The target is a DUF3047 domain-containing protein from Hyphomicrobiales.

Target sequence: MKPMMNRITIRLAVLMIAIGVNSAGAQSVGSTYTSTAPKDCRQVGKPSELDGSTTRACPGKAGLTVLIAEDDLREIVSVGRNRRQAAEEPAAKVWFGPFNSSETTIEWRSIGAKPFAIIQRWHIADNDDPDKQGRPNTRAMLVVTRLPPGPVCHVAYVDAMANPDANELARKAADDAARGFVCGKDEVKIIGARGRAVELATMR

Starting nanobody, numbered sequentially along the chain: QLQLVESGGGLVQAGGSLRLSCTASGSLNVYGWFRQGPGKEREFVAVISSSGGNPYYVDSVKGRFTISRDNAKNTLYLQMNSLKSEDTAVYYCAAGSSFFFEKAYWGKGTRVTVSS

Structure prediction before any mutation:
């Protein structure tokens, strides 16, 4: 008769374990990272002998494709479900006036496995501030870009040299603004202290 | 692996001209010339996109040097006019994915000597 009392206690303990399985961090926002280095990407067209432009497609999170193109010493970066969709997005049609490049690490902001924004560091040439060798010094900024569902466009710029907490500012801007941002209607936000990179990138 | 081969270096008198060439075994986005004088650090000279576009030059060579590219021949050029003794250097061809030549490919260089 004593063994049956122990079996009832074991059954109650199993029910307590089953209740614990329902606790998930559904509100948890986190970062993961991907590479856009040329070696980690596929070239998606030959440079035309007439125009010479080059484009690469890089693996992103959640099956997304990151598209990077260079023309006239300037880059564009876009994201889509494939190369063709990425090329049609608003982000593929925005380029900064000064010579520039994007860094080869992309930060993906996600809730669980579902990314909603990317953050990437850009280097903007300052032709008014040459170094000793006459090469323009660069100014760094972070670009926050929203992801599907909906169009892919720039949401915020954070000057990386004027703001010691630039990465944290960019993450907050992504988390607070990217999902509700209306491409083509809302203006890109300048977050934190304005600096030379943001001045150069937004100059007309 | 992408290979870059420079040619056209030599001895030239001050005020003279020289044309450097660099043939690439493949294509990349951005091409440039750098140079290294005796006992000096490597310095930037000029850069161009594979699409042509507007080249960018270090101030000391503006108006004297012209960078160009023949995409059909996969060849980069540097036309050097009005040469000065300070242009004496080993000239290196570079190719990369962006303006800043991060993790770029480099040639072995071609020597240019400008005599008085």
């Amino acid at each position: 008769m004593k063994p049956m009392m122990n079996r009832i206690t074991i059954r109650l303990a199993v029910l307590m374990i089953a209740i614990g399985v329902n606790s998930a961090g559904a509100q948890s926002v986190g970062s993961t990272y991907t590479s856009t280095a040329p070696k980690d990407c596929r070239q998606v067209g030959k440079p035309s002998e007439l125009d010479g432009s080059t484009t690469r497609a890089c693996p992103g999170k959640a099956g997304l494709t990151v598209l990077i193109a260079e023309d006239d010493l300037r880059e564009i970066v876009s994201v889509g479900r494939n190369r063709r969709q990425a090329a049609e997005e608003p982000a593929a049609k925005v380029w900064f006036g000064p010579f520039n490049s994007s860094e080869t690490t992309i930060e993906w902001r996600s809730i669980g496995a579902k990314p909603f924004a990317i953050i990437q560091r850009w280097h903007i040439a300052d032709n008014d501030d040459p170094d000793k060798q006459g090469r323009p010094n660069t100014r760094a900024m972070l670009v926050v870009t929203r992801l599907p569902p909906g169009p892919v466009c720039h949401v915020a710029y954070v000057d990386a040299m004027a703001n010691p907490d630039a990465n944290e500012l960019a993450r907050k801007a992504a988390d607070d603004a990217a999902r509700g941002f209306v491409c083509g209607k809302d203006e890109v936000k300048i977050i934190g202290a304005r600096g030379r990179a943001v001045e150069l990138a937004t100059m007309r | 692996q992408l290979q870059l081969v420079e040619s056209g270096g030599g001895l030239v008198q001050a005020g003279g001209s020289l044309r450097l060439s660099c043939t690439a075994s493949g294509s990349l986005n951005v091409y440039g010339w750098f140079r290294q004088g005796p006992g000096k650090e490597r310095e930037f000279v000029a850069v161009i996109s594979s699409s042509g576009g507007n080249p960018y030059y270090v101030d000391s060579v503006k108006g004297r040097f012209t960078i160009s590219r023949d995409n059909a021949k996969n060849t980069l050029y540097l036309q050097m006019n009005s040469l000065k003794s300070e242009d004496t250097a080993v000239y290196y061809c570079a190719a990369g994915s962006s303006f800043f030549f991060e993790k770029a490919y480099w040639g072995k260089g071609t020597r240019v000597t400008v005599s008085s």

All structures here, and all verdicts on whether a change strengthens, weakens or maintains binding, are computed rather than measured.

In round 1, phenylalanine in place of Val47 with threonine in place of Ser51 is predicted to leave affinity about where it starts. The larger side chain at binder position 47 still meets target Leu73 and also reaches target Phe99 and Pro136. Thr51 trades a hydrogen bond to target Asp71 for a backbone bond to target Asp51, and binder Ser49 switches its bond from target Glu70 to Asp72. Gains and losses seem to cancel, and the starting design remains the parent sequence.

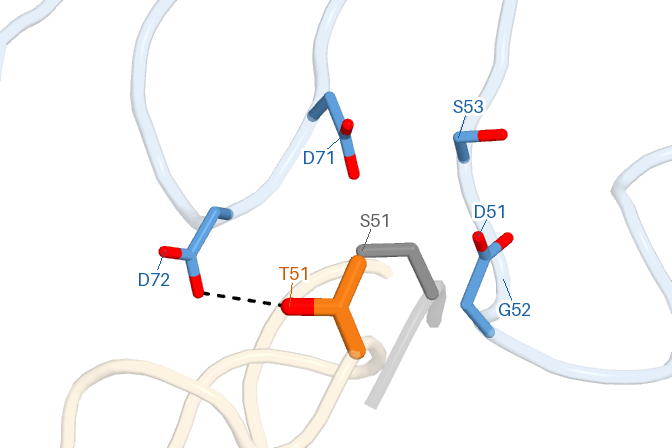
Threonine in place of Ser51 near target Asp51, Asp71 and Asp72, with the old side chain gray, the new one orange and target residues blue. Only one of the repeated predictions is pictured each time, with dashes for its possible hydrogen bonds; a bond that most other predictions lack is treated as absent in the text.

Given tryptophan in place of Phe99 and aspartate in place of Phe100 in round 2, the nanobody is predicted to bind better. Trp99 keeps the old ring's contacts with target Leu73, Phe99 and Pro136 and extends to Asn100, Ala125, Arg135 and Thr138. Binder position 100 exchanges aromatic packing for a hydrogen bond to target Ser101, keeping its backbone bond to target Arg135. The broader indole plausibly fills the site better, though neither change is tested alone. Both enter the parent sequence.

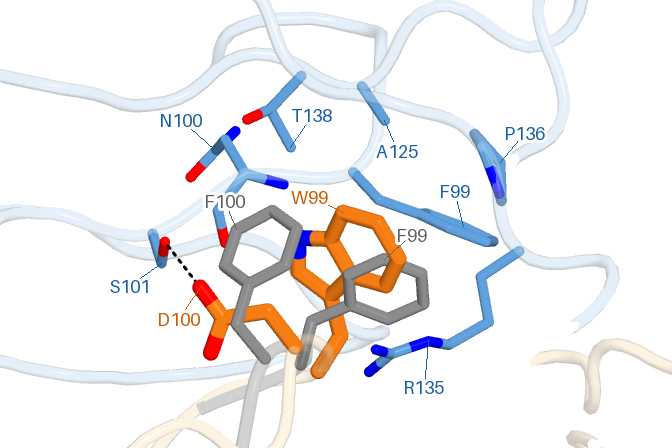
Tryptophan in place of Phe99 and aspartate in place of Phe100, with target Phe99, Ser101, Ala125 and Arg135.

With lysine in place of Asn29 and asparagine in place of Asp100 in round 3, predicted recognition of the target is far poorer. Asn29 lies against target Thr54 and Glu70, and the lysine forms a salt bridge with Glu70. However, the binder shifts, and its residue 100 loses the bonds to target Ser101 and Arg135. The new charge pair apparently cannot make up for this, and both changes are dropped.

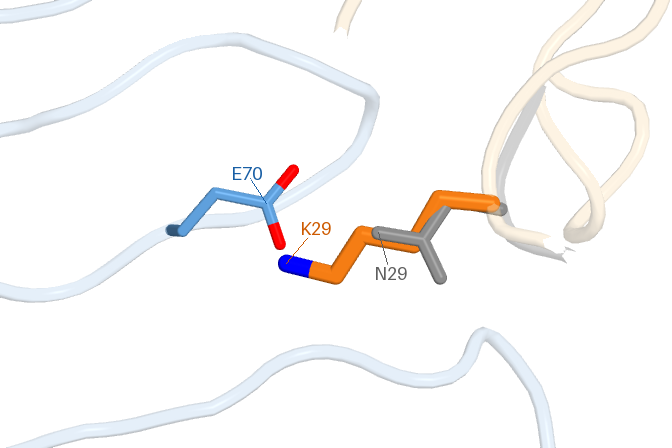
Lysine in place of Asn29 beside target Glu70, with the old binder superposed on the new pose.

Introduced into the parent sequence in round 4, threonine in place of Asn29 and glutamine in place of Asp100 loosen modelled binding. Gln100 keeps the aspartate's hydrogen bonds, but Thr29 holds target Glu70 without reaching Thr54, and binder Trp99 loses touch with target Leu73 and Asn100. Thinner packing may explain the decline, and the parent stands.

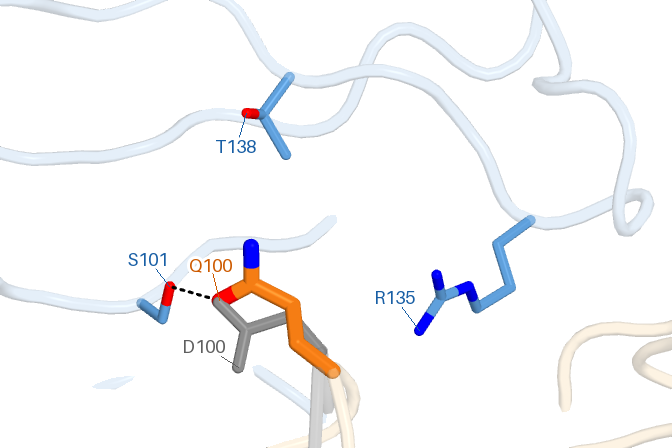
Glutamine in place of Asp100, with target Ser101, Arg135 and Thr138.

In round 5, the computed effect of asparagine in place of Ser51 and valine in place of Trp99 is a large reduction in binding. The variant cannot be placed reliably on the target. In the parent, which is retained, Ser51 hydrogen-bonds to target Asp71 and Asp72, and Trp99 covers a wide surface. Valine is probably too small for that surface, although either change could be responsible.

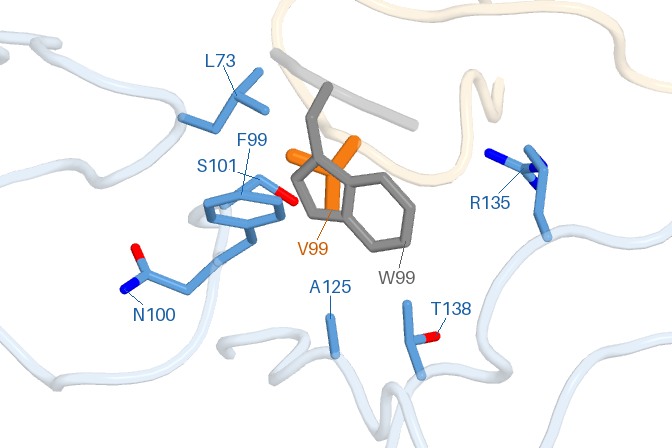
Valine in place of Trp99, with target Leu73, Phe99, Ala125 and Thr138.

According to the prediction for round 6, histidine in place of Asn29 with asparagine in place of Ser49 binds far worse than the parent sequence. No dependable complex emerges, and the pair is discarded. Both original residues contact target Glu70, with Ser49 also tucked against target Asp72 and Leu73, so larger side chains may crowd this stretch.

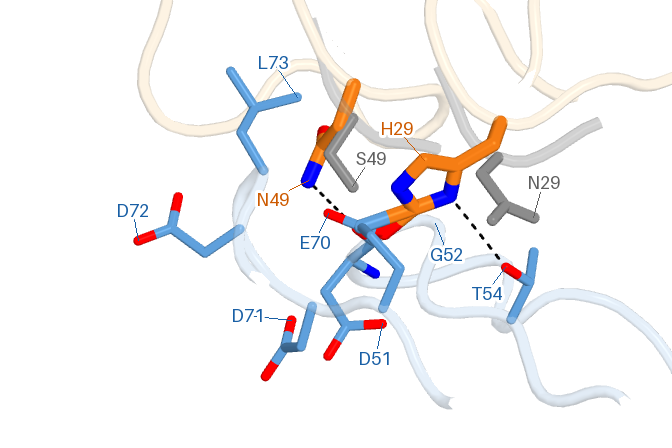
Histidine in place of Asn29 and asparagine in place of Ser49, with target Thr54, Glu70, Asp72 and Leu73.

In round 7, asparagine in place of Asp100 with serine in place of Lys103 is predicted to roughly preserve affinity. The amide makes the same bonds to target Ser101 and Arg135 as the aspartate, and binder position 103 has no lasting contact before or after. This suggests that a negative charge at binder position 100 is dispensable. The parent sequence stays as it is.

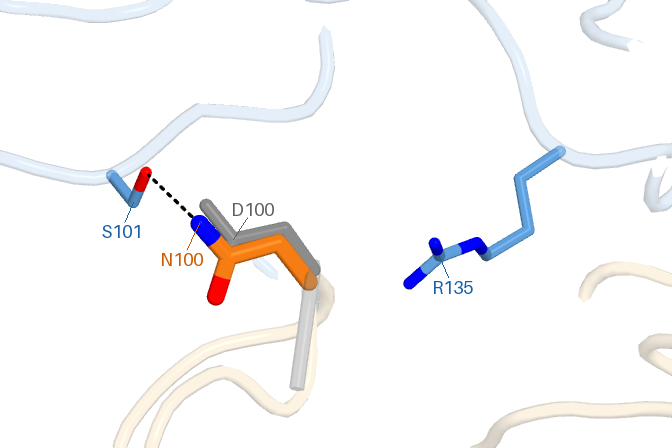
Asparagine in place of Asp100, with target Ser101 and Arg135.

If the binder receives arginine in place of Gly53 and asparagine in place of Asp100, as in round 8, it is expected to bind far worse. Where glycine only grazes target Asp72, arginine makes a salt bridge to target Asp71. Meanwhile, binder residue 100 loses its bond to target Ser101, and binder Ser49 its bond to target Glu70. Since the same asparagine is tolerated in round 7, suspicion falls on the arginine or the combination. Neither is kept.

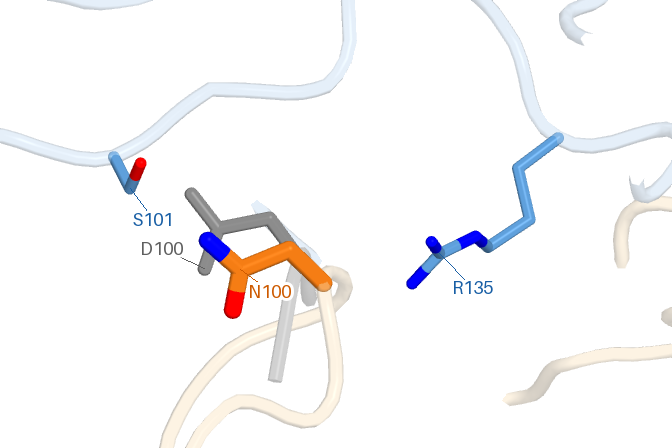
Target Ser101 and Arg135 beside asparagine in place of binder Asp100.

In the round 9 variant, with proline in place of Trp99 and asparagine in place of Asp100, computed recognition is much poorer. It has no trustworthy position on the target and is set aside. Proline is the likelier cause, since it removes the indole's broad contact and restricts the loop's backbone.

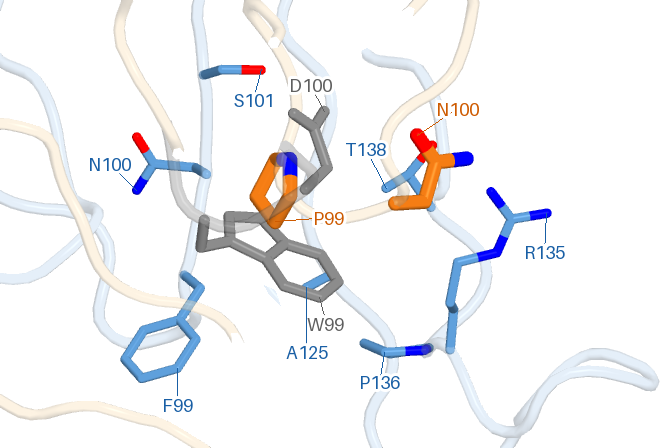
Proline in place of Trp99 and asparagine in place of Asp100, with target Phe99, Ser101, Arg135 and Pro136.

Built into the parent sequence in round 10, asparagine in place of Val30 and glutamine in place of Ser98 sharply weaken predicted binding. The new contacts are too uncertain to read. Val30 rests against target Glu70 and Leu73, where a polar amide may suit the leucine poorly, while Ser98 only skims target Glu75 and Ser101. The parent keeps both residues.

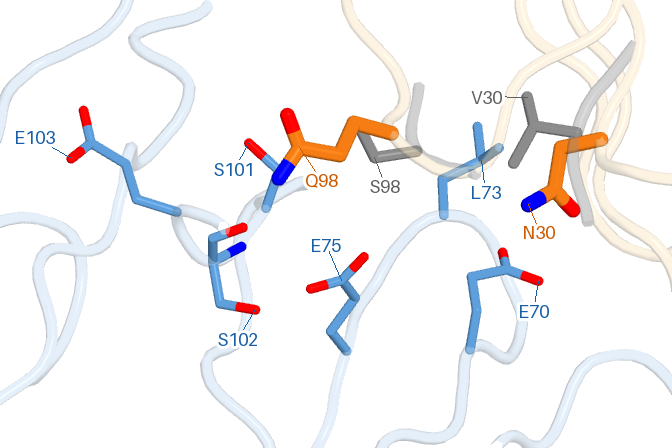
Asparagine in place of Val30 and glutamine in place of Ser98, overlaid on the earlier pose near target Glu70, Leu73, Glu75 and Ser101.

Judged against the parent sequence, the modelled effect of round 11, arginine in place of Ser98 and glutamate in place of Asp100, is a steep loss of binding. Arg98 gains a hydrogen bond to the backbone of target Ser102, and Glu100 retains the aspartate's bonds. Yet binder Asn29, Val30 and Ser49 all lose contacts with target Glu70. The longer side chains may fit locally at a cost elsewhere, and they are not adopted.

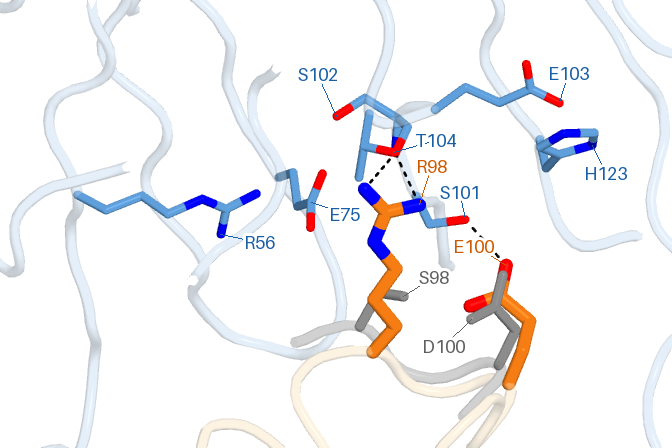
Arginine in place of Ser98 and glutamate in place of Asp100, with target Glu75, Ser101, Ser102 and His123.

The prediction for round 12 has lysine in place of Ser51 with threonine in place of Trp99 binding far worse than the parent, which is retained. As in round 5, changing these positions together leaves no credible binding arrangement. Threonine probably cannot span the surface around target Phe99 and Ala125, and lysine may not reproduce the serine's close hydrogen bonds.

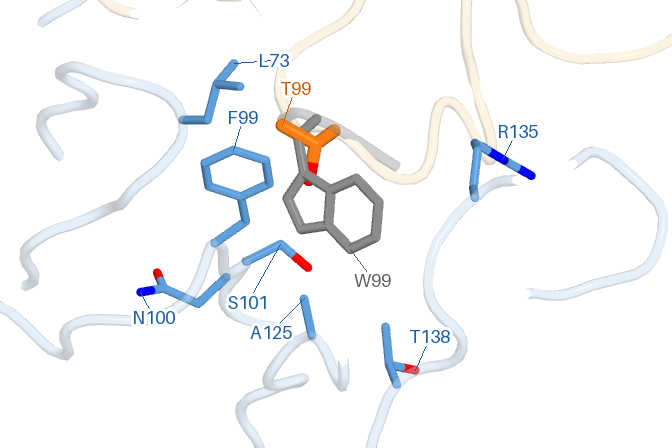
Threonine in place of Trp99, overlaid on the earlier pose with target Leu73, Phe99, Ala125 and Thr138.

In round 13, glycine in place of Ser51 with tryptophan in place of Phe101 is predicted to reduce affinity. Trp101 leans on target Arg135, which the phenylalanine hardly reaches, but Gly51 gives up the hydrogen bonds to target Asp71 and Asp72. The lost bonds may outweigh the added packing, and neither change carries forward.

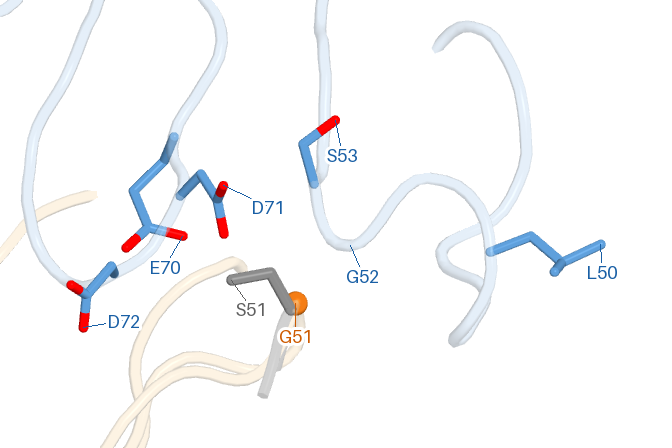
Glycine in place of Ser51, with target Gly52, Ser53, Asp71 and Asp72.

Given alanine in place of Val30 and lysine in place of Gly53 in round 14, the nanobody is expected to bind better. Ala30 keeps target Leu73 but releases Glu70, while Lys53 adds a salt bridge to target Asp71 and lies along Asp72. The binder shifts, with its Ser49 now bonding to target Asp72 instead of Glu70. Lysine suits this acidic patch, but arginine makes the same bridge in round 8, so the smaller residue 30 or the new seating may matter too. This variant becomes the parent sequence.

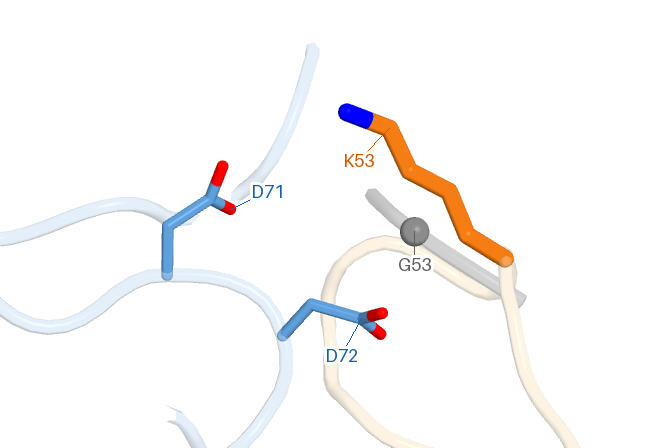
Lysine in place of Gly53, with target Asp71 and Asp72.

With phenylalanine in place of Trp99 and aspartate in place of Glu102 in round 15, modelled recognition is far poorer. The smaller ring still meets target Phe99, Asn100 and Ala125 but loses His123, Ile124 and Pro136. The shorter Asp102 also forfeits a salt bridge to target Arg135. Either loss could contribute, and the parent is unchanged.

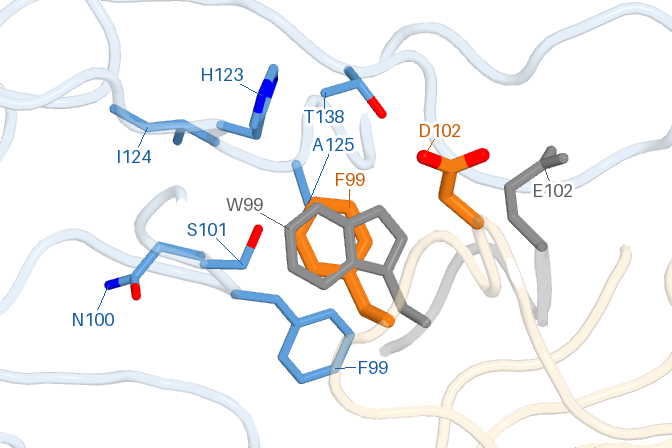
The variant with phenylalanine in place of Trp99 and aspartate in place of Glu102, showing target Phe99, His123, Ile124 and Ala125.

Engineered into the parent sequence in round 16, glycine in place of Ser49 and aspartate in place of Glu102 tighten predicted binding. Gly49 loses the serine's hydrogen bond and only brushes target Asp72 and Leu73, and the salt bridges from binder residues 53 and 102 both disappear. In exchange, binder Ser50 engages target Gly52 and the Asp72 backbone, and binder Val47 reaches target Phe99. Glycine may let its neighbours settle closer, though the contacts do not fully explain the gain. Both changes join the parent sequence.

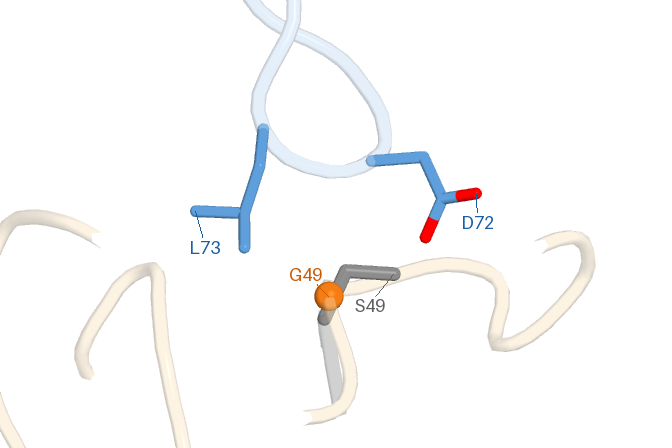
Glycine in place of Ser49, with target Asp72 and Leu73.

In round 17, the predicted effect of glutamine in place of Asn29 and serine in place of Tyr56 is a large drop in binding. Gln29 makes only glancing contact with target Glu70, against which the asparagine rests. Ser56 still touches target Phe99 and hydrogen-bonds to Asn127, but lacks the tyrosine's contact with target Pro136. Reduced packing at either position may be the cause, and the pair is dropped.

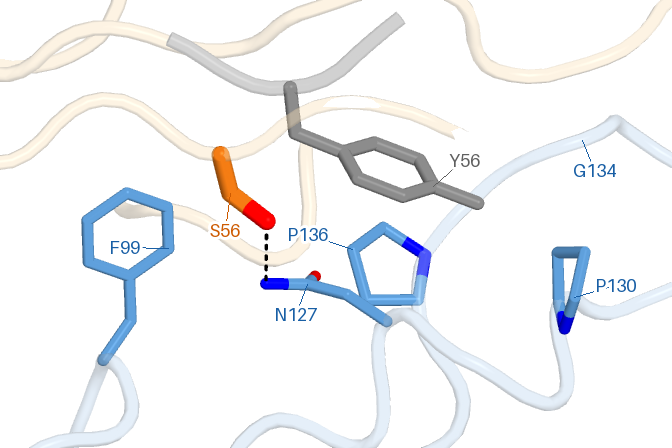
Serine in place of Tyr56, with target Phe99, Asn127 and Pro136.

According to the prediction for round 18, valine in place of Ile48 with phenylalanine in place of Trp99 binds far worse than the parent sequence, which stays. Binder residue 48 scarcely meets target Leu73 in either form. The phenylalanine again loses target His123, Ile124 and Pro136, along with the tryptophan's hydrogen bond to target Thr138. Read with rounds 15 and 16, this points to the missing indole as the main cost.

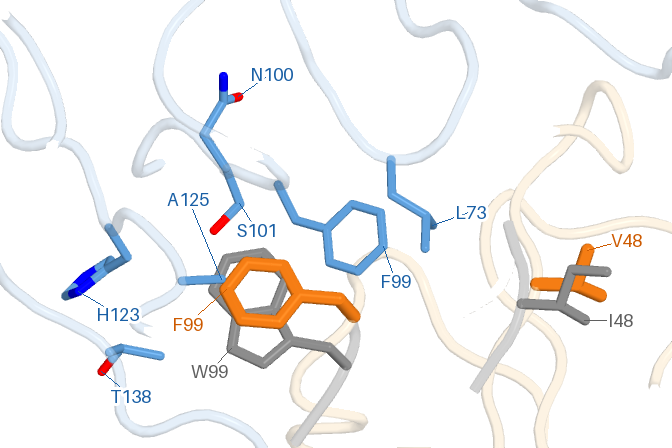
Phenylalanine in place of Trp99 and valine in place of Ile48, with target Leu73, Phe99, His123 and Thr138.

The best design is therefore that of round 16, predicted to bind far better than the start and modelled with a confident interface. It has alanine in place of Val30, glycine in place of Ser49, lysine in place of Gly53, tryptophan in place of Phe99, and aspartate in place of both Phe100 and Glu102.

Final sequence: QLQLVESGGGLVQAGGSLRLSCTASGSLNAYGWFRQGPGKEREFVAVIGSSGKNPYYVDSVKGRFTISRDNAKNTLYLQMNSLKSEDTAVYYCAAGSSWDFDKAYWGKGTRVTVSS

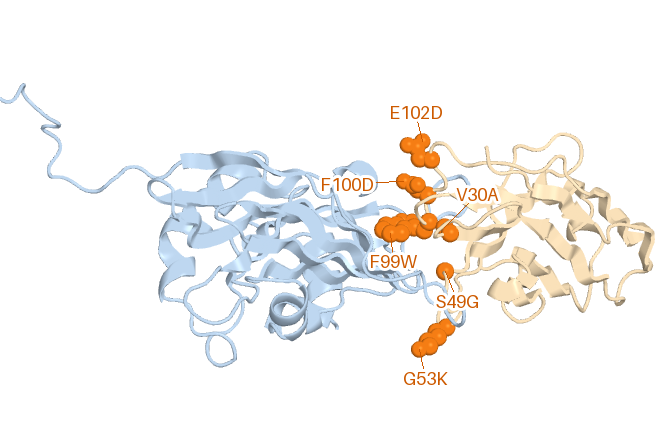
The final complex, with the target pale blue, the binder pale orange and side chains that differ from the start as orange spheres.

The predictions most consistently favor tryptophan at binder position 99, spread over target Phe99, Asn100, His123 to Ala125 and Pro136 and hydrogen-bonded to Thr138. The binder's aromatic Tyr56 and nonpolar Val47 adjoin that contact, while its Phe34 and Phe44 rest against target Arg135. Binder position 100 bonds to that arginine through its backbone and appears to suit a short polar side chain. Facing target Asp51, Asp71 and Asp72, the favored binder loop has glycine at 49, hydrogen-bonding serines at 50 and 51, and lysine at 53. Binder Asn29 and a small nonpolar residue at 30 cover target Glu70 and Leu73.

Because the changes come in pairs, these single-position preferences are inferences. The predictions argue against shrinking binder Trp99 or Tyr56, replacing Asn29, or putting long side chains at 98 and 100. They also give little reason to chase salt bridges, since predicted binding can fall when one is gained and rise when one is lost.